Interviewer: A loop histidine with phenylalanines for neighbours marks this site on dTDP-4-amino-4,6-dideoxyglucose formyltransferase from Mycobacterium bovis. The binder is a nanobody, numbered sequentially along its chain.

The target sequence is: MTILILTDNVHAHALAVDLQARHGDMDVYQSPIGQLPGVPRCDVAERVAEIVERYDLVLSFHCKQRFPAALIDGVRCVNVHPGFNPYNRGWFPQVFSIIDGQKVGVTIHEIDDQLDHGPIIAQRECAIESWDSSGSVYARLMDIERELVLEHFDAIRDGSYTAKSPATEGNLNLKKDFEQLRRLDLNERGTFGHFLNRLRALTHDDFRNAWFVDASGRKVFVRVVLEPEKPAEA

The starting nanobody is: QLQLVESGGGLVQAGGSLRLSCTASGSAYLMGWFRQGPGKEREFVAVINSSGDLIYYVDSVKGRFTISRDNAKNTLYLQMNSLKSEDTAVYYCAAGNSYDNLGLDYWGKGTRVTVSS

Modelled complex:
């Protein structure tokens, strides 16, 4: 069994290296657009025939390159996604789930021709608390991702799982949908809960995501700090 | 353009300890350490985000190495304990500012660590 792992994300790369050390017989690469120092690159669009010949399984761990149809048709392709498919598929699932209340979690699924859409191998929900931000949910999603992948790896490798298509198509968010959230309209009307959800969904460590323009024309960045009276215990 | 300067490398006996530092010219979301041993490719060692709630290590260093950072000083640390000869490498500091890509776009020139048996 020879496995190709593609990742453009440093913590997913750490997981891939640990899998390689534990199980052997796999290659870990980044895509052509990856920014991981010293990690070898693989352009899956240019190497379909070689990959299909050489590998029994291709794993996408946060790979930014879309897999071509010829690759998907020629070898088993599995993706790990920090979302709870089919809810809020695509870009920044935790952001949109904080806003709309849909589930978030980690999904391991077979790759088909649509983004984060294929038959589901395994999932685990991540609870969103009222004091969570995008950053805090994302940190827990990465921990859940590692646990879920390790728990299911033997079945993923051997193909001994049963994958099931979701009952609905759900919804899809793109990068442009996130960009449209960033500008806060000071004249927008809604409930206080609506605005708290918008602000905490846009809060991710010290990134300057949310902003408004004041009366003097200055851009003002907004982040929120939310603390429960007693911290949630594990 | 973020500038990263590593320090703290040196010669140490097996079983010893060493602390590496990396000073950044500005803030970064992700910071981490990579290393390149003689005749080997560069490999991941550890990474930490700005809040400290996302920390990962390669298995070979877990329990021996501790990554930390001081955001007020824009400084990253790697405490290396129970050093082994296979830890001999040039250690590179790396940093990135995009959580949507989680890449490490910037890296330093490295600091050399030699572990003698």
């Amino acid at each position: 069994m020879t496995i190709l792992i593609l990742t453009d994300n440093v913590h997913a790369h750490a997981l891939a290296v640990d899998l390689q050390a534990r199980h052997g017989d796999m290659d870990v690469y980044q895509s052509p657009i990856g920014q991981l120092p010293g990690v070898p690159r693989c352009d899956v669009a240019e190497r379909v025939a070689e990959i299909v010949e050489r590998y029994d399984l291709v794993l996408s761990f946060h790979c930014k390159q879309r897999f071509p149809a010829a690759l998907i048709d020629g070898v088993r392709c599995v993706n790990v996604h920090p979302g709870f498919n089919p809810y809020n598929r695509g870009w920044f699932p935790q952001v949109f789930s904080i806003i709309d209340g849909q589930k978030v979690g980690v999904t391991i699924h077979e790759i088909d021709d649509q983004l984060d859409h294929g038959p589901i191998i395994a999932q685990r929900e991540c609870a969103i608390e009222s004091w969570d931000s995008s950053g805090s949910v994302y940190a827990r999603l990465m921990d859940i991702e590692r646990e879920l992948v390790l728990e299911h790896f033997d079945a993923i490798r051997d193909g001994s799982y049963t994958a099931k298509s979701p009952a609905t198509e759900g919804n899809l968010n793109l990068k442009k949908d996130f960009e449209q959230l960033r500008r806060l309209d000071l004249n927008e009307r809604g409930t206080f809960g609506h605005f708290l959800n918008r602000l905490r969904a846009l809060t991710h460590d010290d990134f300057r995501n949310a902003w408004f323009v004041d009366a003097s024309g200055r851009k003002v960045f907004v982040r929120v700090v939310l603390e429960p009276e007693k911290p949630a215990e594990a | 353009q973020l500038q990263l300067v590593e320090s703290g490398g040196g010669l140490v006996q097996a079983g010893g300890s060493l602390r590496l530092s990396c000073t950044a010219s500005g803030s970064a979301y992700l910071m981490g350490w990579f290393r390149q041993g003689p005749g080997k490719e560069r490999e991941f060692v550890a990474v930490i985000n700005s809040s400290g709630d996302l920390i990962y290590y390669v298995d070979s260093v877990k329990g021996r190495f501790t990554i930390s950072r001081d955001n007020a000083k824009n400084t990253l640390y790697l405490q290396m304990n129970s050093l082994k000869s296979e830890d001999t490498a040039v250690y590179y500091c790396a940093a990135g500012n995009s959580y949507d890509n989680l890449g490490l776009d910037y890296w330093g020139k490295g600091t050399r660590v030699t572990v003698s048996s």

How do they meet?

Designer: All structures here are predicted, and every verdict on binding is computed from them rather than measured. That histidine is the target's His204. Binder Tyr29, in CDR1, and Tyr99, in CDR3, both lie against it and target Phe207, while CDR2 serines hydrogen-bond to target Asp205. More of CDR3 runs past target Val10 and Gln35, and the nanobody's framework helps cover target Val10 and Pro37.

Interviewer: What does Tyr99Leu do?

Designer: Computed binding goes down sharply. The tyrosine sits among target Phe92, His204 and Phe207 and hydrogen-bonds to Asn209. With leucine, the nanobody cannot be placed reliably. Leucine has neither a flat ring nor a polar tip, so I infer that being hydrophobic is not enough here.

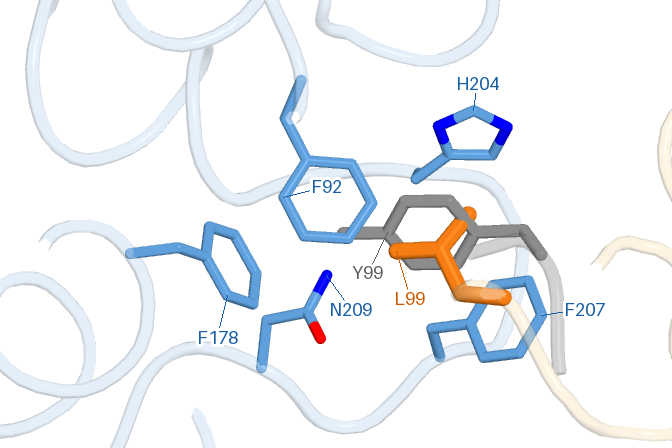
Tyr99Leu, with the old side chain gray, the new one orange, and target residues including Phe92, His204 and Asn209 blue. Throughout, dashed lines are the polar contacts of just the one model drawn; the discussion ignores those that don't recur across predictions.

Interviewer: And Tyr99His at the same position?

Designer: The prediction is essentially level, so the starting design remains the current lead. Histidine keeps the contacts with target Phe92, His204 and Phe207 and the bond to Asn209, although some framework contacts drop away. A smaller ring that can hydrogen-bond seems an adequate replacement.

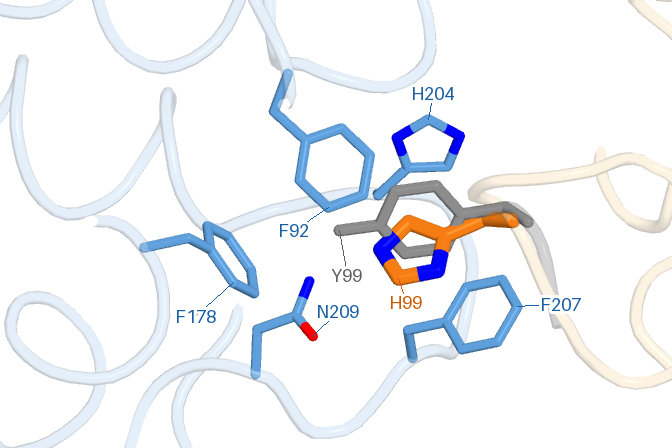
Tyr99His among target Phe92, His204, Phe207 and Asn209.

Interviewer: How does Asn101Lys, further along CDR3, fare?

Designer: Computed binding hardly moves, and the substitution is not kept. Asparagine only grazes target Asp8, Asn9, Gln35 and Lys64. The longer lysine rests against Gln35, but framework contacts with target Pro37 and Gly38 are lost, perhaps cancelling any benefit.

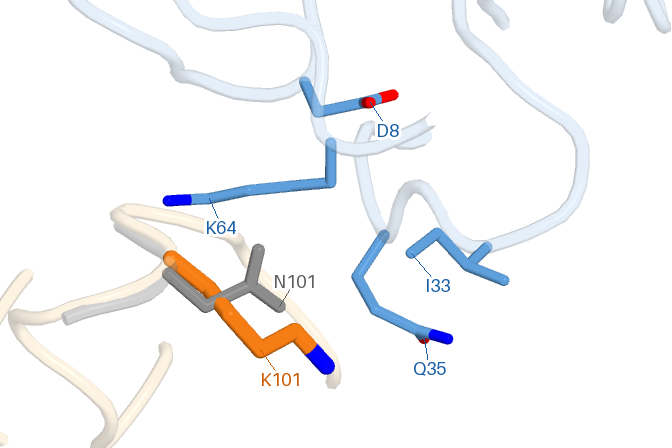
Asn101Lys near target Asp8, Gln35 and Lys64.

Interviewer: What about Leu102Trp?

Designer: That candidate comes out behind in the prediction. Leucine fits against target Asn9 and Tyr138, while its backbone hydrogen-bonds to that of Val10. Tryptophan yields no dependable structure of the complex. Its broad, rigid rings may be too bulky where the two backbones come so close.

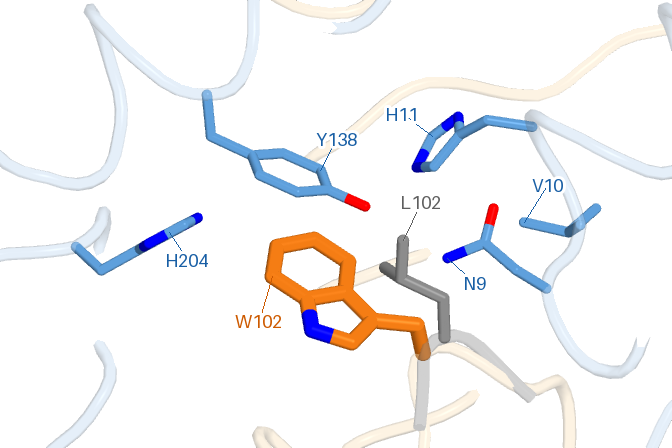
Leu102Trp beside target Asn9, Val10, His11 and Tyr138.

Interviewer: What happens with Asn101Ser?

Designer: Computed binding goes up slightly, making this the current lead. Like asparagine, serine only skims target Asp8, Asn9, Gln35 and Lys64, and it also brushes Val10. A smaller side chain may sit more easily here, but no firm new contact explains the gain.

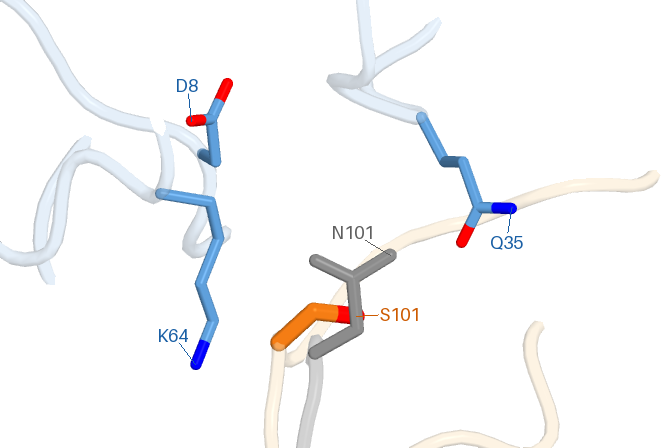
Asn101Ser near target Asp8, Gln35 and Lys64.

Interviewer: With Ser101 carried forward, what does Leu102Pro do?

Designer: It comes out far behind in the prediction, with no trustworthy placement on the target. Proline lacks a backbone amide hydrogen and restricts the loop's shape. Either could disrupt the backbone bond to target Val10, and its short ring is unlikely to replace leucine against Asn9 and Tyr138.

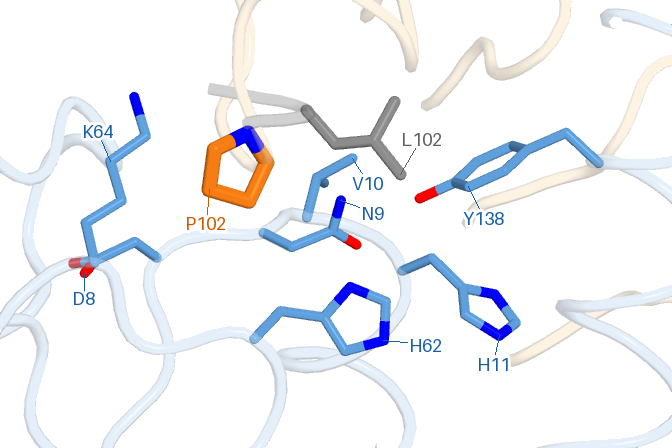
Leu102Pro with target Asn9, Val10, His11 and Tyr138.

Interviewer: Over in CDR1, how about Tyr29Asn?

Designer: It is roughly a tie in the prediction, so Tyr29 stays. Tyrosine hydrogen-bonds to target His204 and lies against His204, Asp205 and Phe207. Asparagine keeps the Phe207 contact and bonds to Asp205 instead, while the neighbouring CDR2 hydrogen bonds rearrange. The ring appears dispensable when other polar contacts take over.

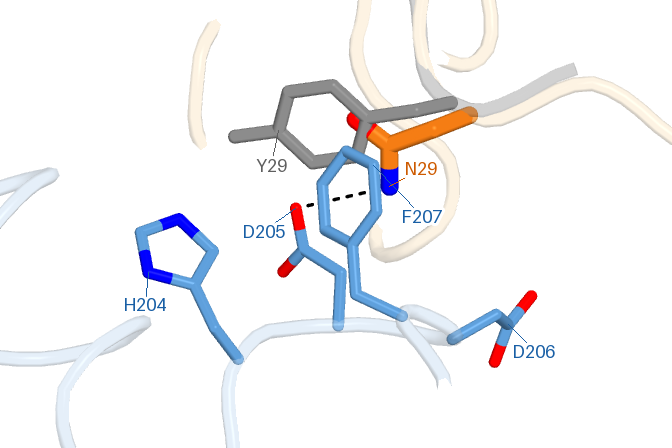
Tyr29Asn beside target His204, Asp205, Asp206 and Phe207.

Interviewer: What comes of Leu30Ile + Leu102Gln?

Designer: Computed binding goes down. Binder Leu30 only grazes target Val10, whereas isoleucine settles against Val10 and His11. Glutamine keeps the contacts of binder Leu102 and adds a hydrogen bond to target His11, but binder Phe44 loses its contact with target Val10. Burying a polar amide may cost more than the new bond repays, though neither substitution is isolated.

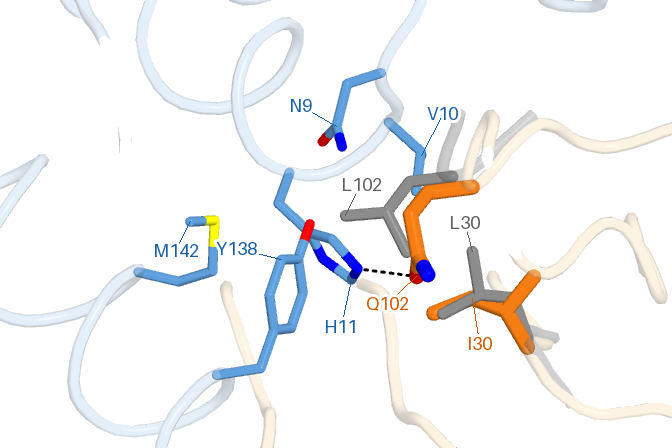
Leu30Ile + Leu102Gln with target Asn9, Val10, His11 and Tyr138.

Interviewer: And Asn97Ser, near the start of CDR3?

Designer: Computed binding goes down steeply, and the complex has no reliable arrangement. The asparagine makes only glancing contact with target Phe207, so its interface contacts don't explain the loss. It may help hold CDR3 in shape.

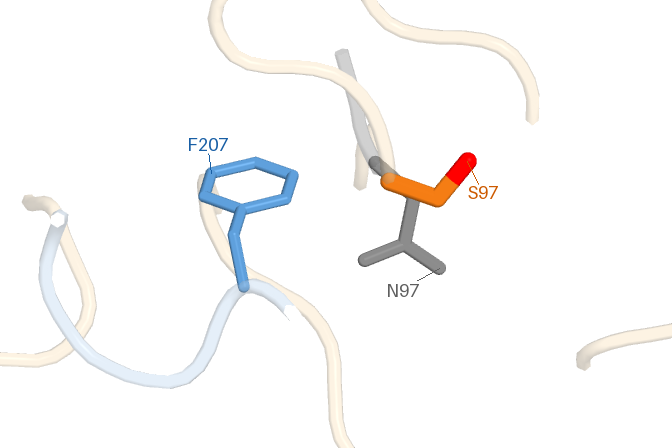
Asn97Ser near target Phe207.

Interviewer: How does Tyr99Phe + Ser101Asp compare with the current lead?

Designer: This pair comes out behind in the prediction. Phenylalanine keeps the tyrosine's ring contacts and adds target Phe178, but without a hydroxyl it loses the bond to Asn209. Aspartate rests against target Lys64, which serine only skims. The missing hydrogen bond is a plausible cause, but the aspartate could contribute.

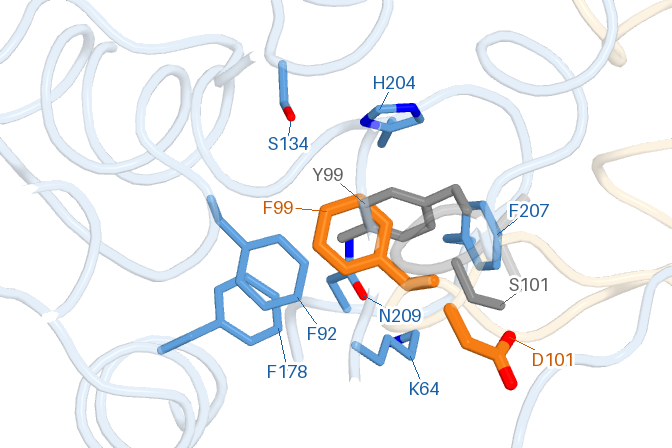
Tyr99Phe + Ser101Asp with target Lys64, Phe92, Phe178 and Asn209.

Interviewer: What about Tyr99Phe + Asp105Leu?

Designer: Here too, computed binding goes down. Phenylalanine again gains target Phe178 and loses Asn209. Binder Asp105 touches and hydrogen-bonds to target Gln35 in the current lead, whereas leucine scarcely reaches it. The shared loss of the Asn209 bond is suggestive, but Tyr99Phe has a partner in both candidates.

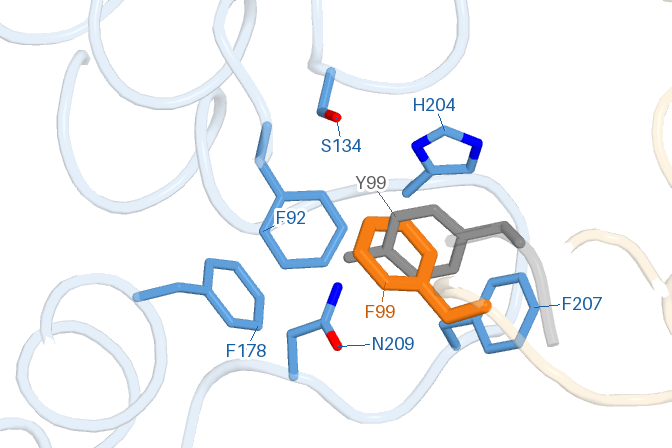
Tyr99Phe among target Phe92, Phe178, His204, Phe207 and Asn209.

Interviewer: Where does Tyr29Phe + Ser101His land?

Designer: Far behind in the prediction, without a credible complex to inspect. Phenylalanine cannot make tyrosine's side-chain hydrogen bond to target His204, and histidine puts a ring where the small serine sits near target Asp8 and Lys64. Either substitution, or both, could be responsible.

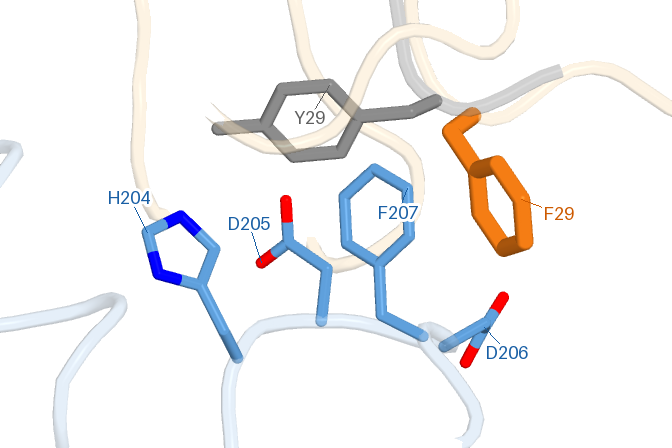
Tyr29Phe beside target His204, Asp205, Asp206 and Phe207.

Interviewer: And Tyr29Met on its own?

Designer: Computed binding goes down. Methionine lies along target Asp205, Asp206 and Phe207 but gives up His204, hydrogen bond included. CDR2 bonds also shift, as they do with asparagine. Since asparagine holds level, I infer that this position prefers a side chain able to hydrogen-bond to this polar loop.

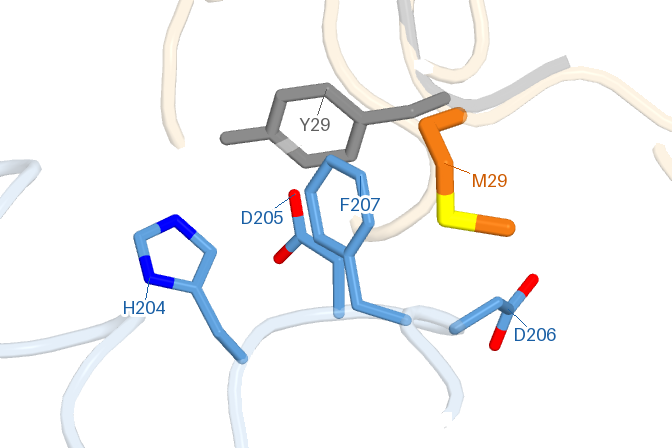
Tyr29Met beside target His204, Asp205, Asp206 and Phe207.

Interviewer: Back in CDR3, what does Asp100Tyr do?

Designer: The candidate comes out a long way behind in the prediction, and its position on the target is uncertain. In the current lead, the aspartate rests against target Phe92, with Lys64 and Lys175 in the vicinity. Tyrosine might seem a natural partner for phenylalanine, but it adds bulk and removes a negative charge that probably suits those lysines.

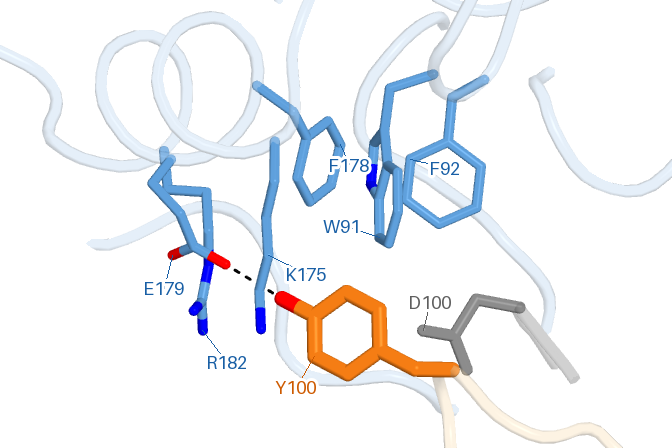
Asp100Tyr with target Trp91, Phe92, Lys175 and Phe178.

Interviewer: How does Ser98Asp + Asp105Pro fare?

Designer: Computed binding goes up by a large margin, and both substitutions join Ser101 in the current lead. Aspartate at 98, like serine, only brushes target Phe207. Proline stays against target Gln35 but loses the hydrogen bond to it, while binder Arg42 gains contact with target Pro37. These small changes don't explain so large a gain. Proline may steady the loop, or the relocated charge may help, but their effects cannot be separated.

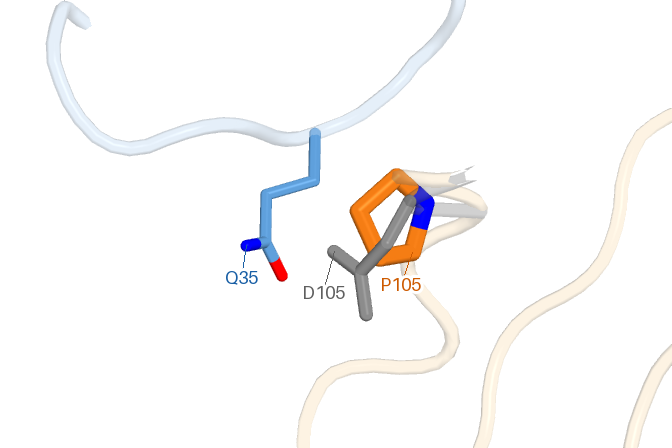
Asp105Pro beside target Gln35.

Interviewer: On that background, what about Leu102Met?

Designer: It comes out ahead in the prediction and becomes the current lead. Methionine has the same target partners as leucine, lying against Asn9 and Tyr138 with the backbone bond to Val10 intact. Its flexible, unbranched chain may fit the space better, without tryptophan's bulk, proline's constraint or glutamine's polarity.

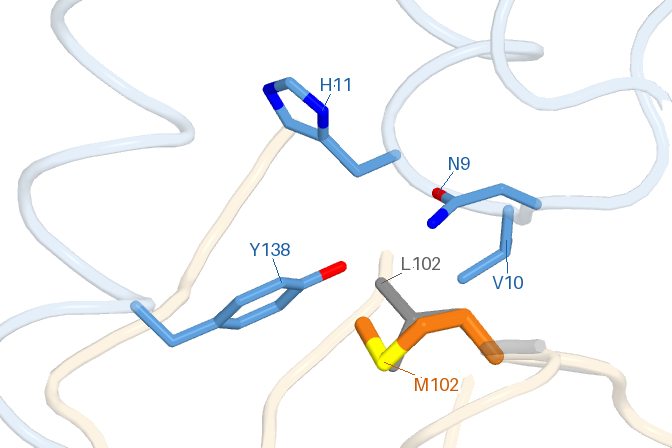
Leu102Met beside target Asn9, Val10, His11 and Tyr138.

Interviewer: What does Ser51Asn do in CDR2?

Designer: Computed binding is about unchanged, so serine stays. Both residues hydrogen-bond to target Asp205 through backbone and side chain. Asparagine adds some packing there, while the salt bridge from binder Asp100 to target Lys64 is lost. Either small polar residue seems to serve.

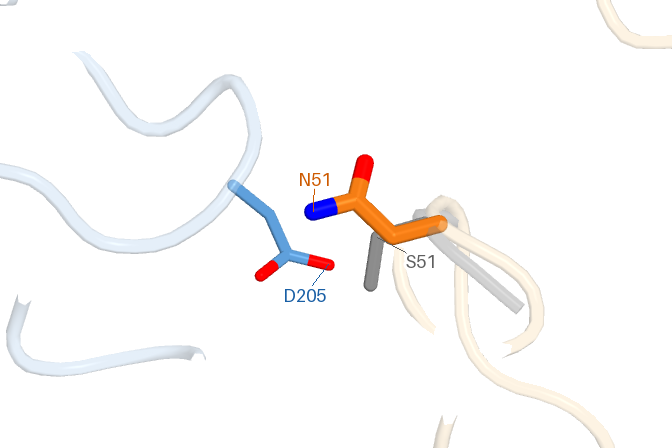
Ser51Asn beside target Asp205.

Interviewer: Which design is best overall?

Designer: The one carrying Ser98Asp + Asn101Ser + Leu102Met + Asp105Pro, all in CDR3. It comes out far ahead of the start in the prediction, and its interface is modelled with confidence.

Its sequence is: QLQLVESGGGLVQAGGSLRLSCTASGSAYLMGWFRQGPGKEREFVAVINSSGDLIYYVDSVKGRFTISRDNAKNTLYLQMNSLKSEDTAVYYCAAGNDYDSMGLPYWGKGTRVTVSS

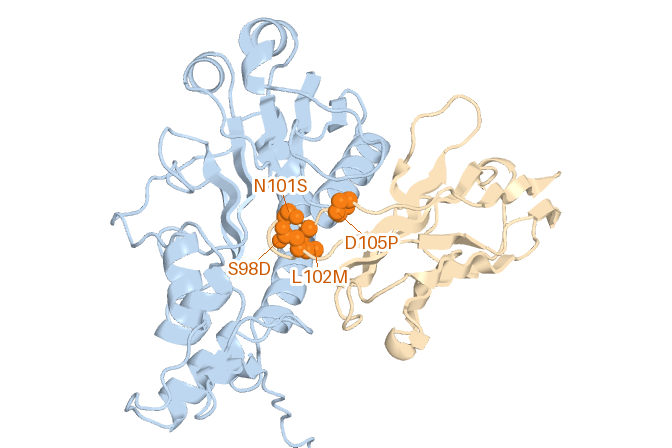
The whole final complex, with the target pale blue, the binder pale orange and the side chains that differ from the start as orange spheres.

Interviewer: So what does this target want from a binder?

Designer: The predictions favor a hydrogen-bonding ring at binder position 99, tyrosine or histidine, to sit among target Phe92, His204 and Phe207 and reach Asn209. At 102 they favor a flexible hydrophobic side chain, methionine over leucine, with the backbone free to bond to target Val10. Binder positions 29 and 51 suit hydrogen-bonding partners for the target's His204 and Asp205 loop: tyrosine or asparagine at 29, serine or asparagine at 51.

They also favor keeping binder Asn97 and Asp100, taking Asp98 and Pro105 together and, slightly, serine at 101. Binder Phe44, Leu104 and Trp107 help cover target Val10 and Pro37, though no candidate varies them.

The substitutions to avoid, by these predictions, are leucine at 99, tryptophan or proline at 102, methionine at 29, serine at 97 and tyrosine at 100. Phenylalanine at 29 or 99 and glutamine at 102 are suspect, but only on evidence from paired substitutions.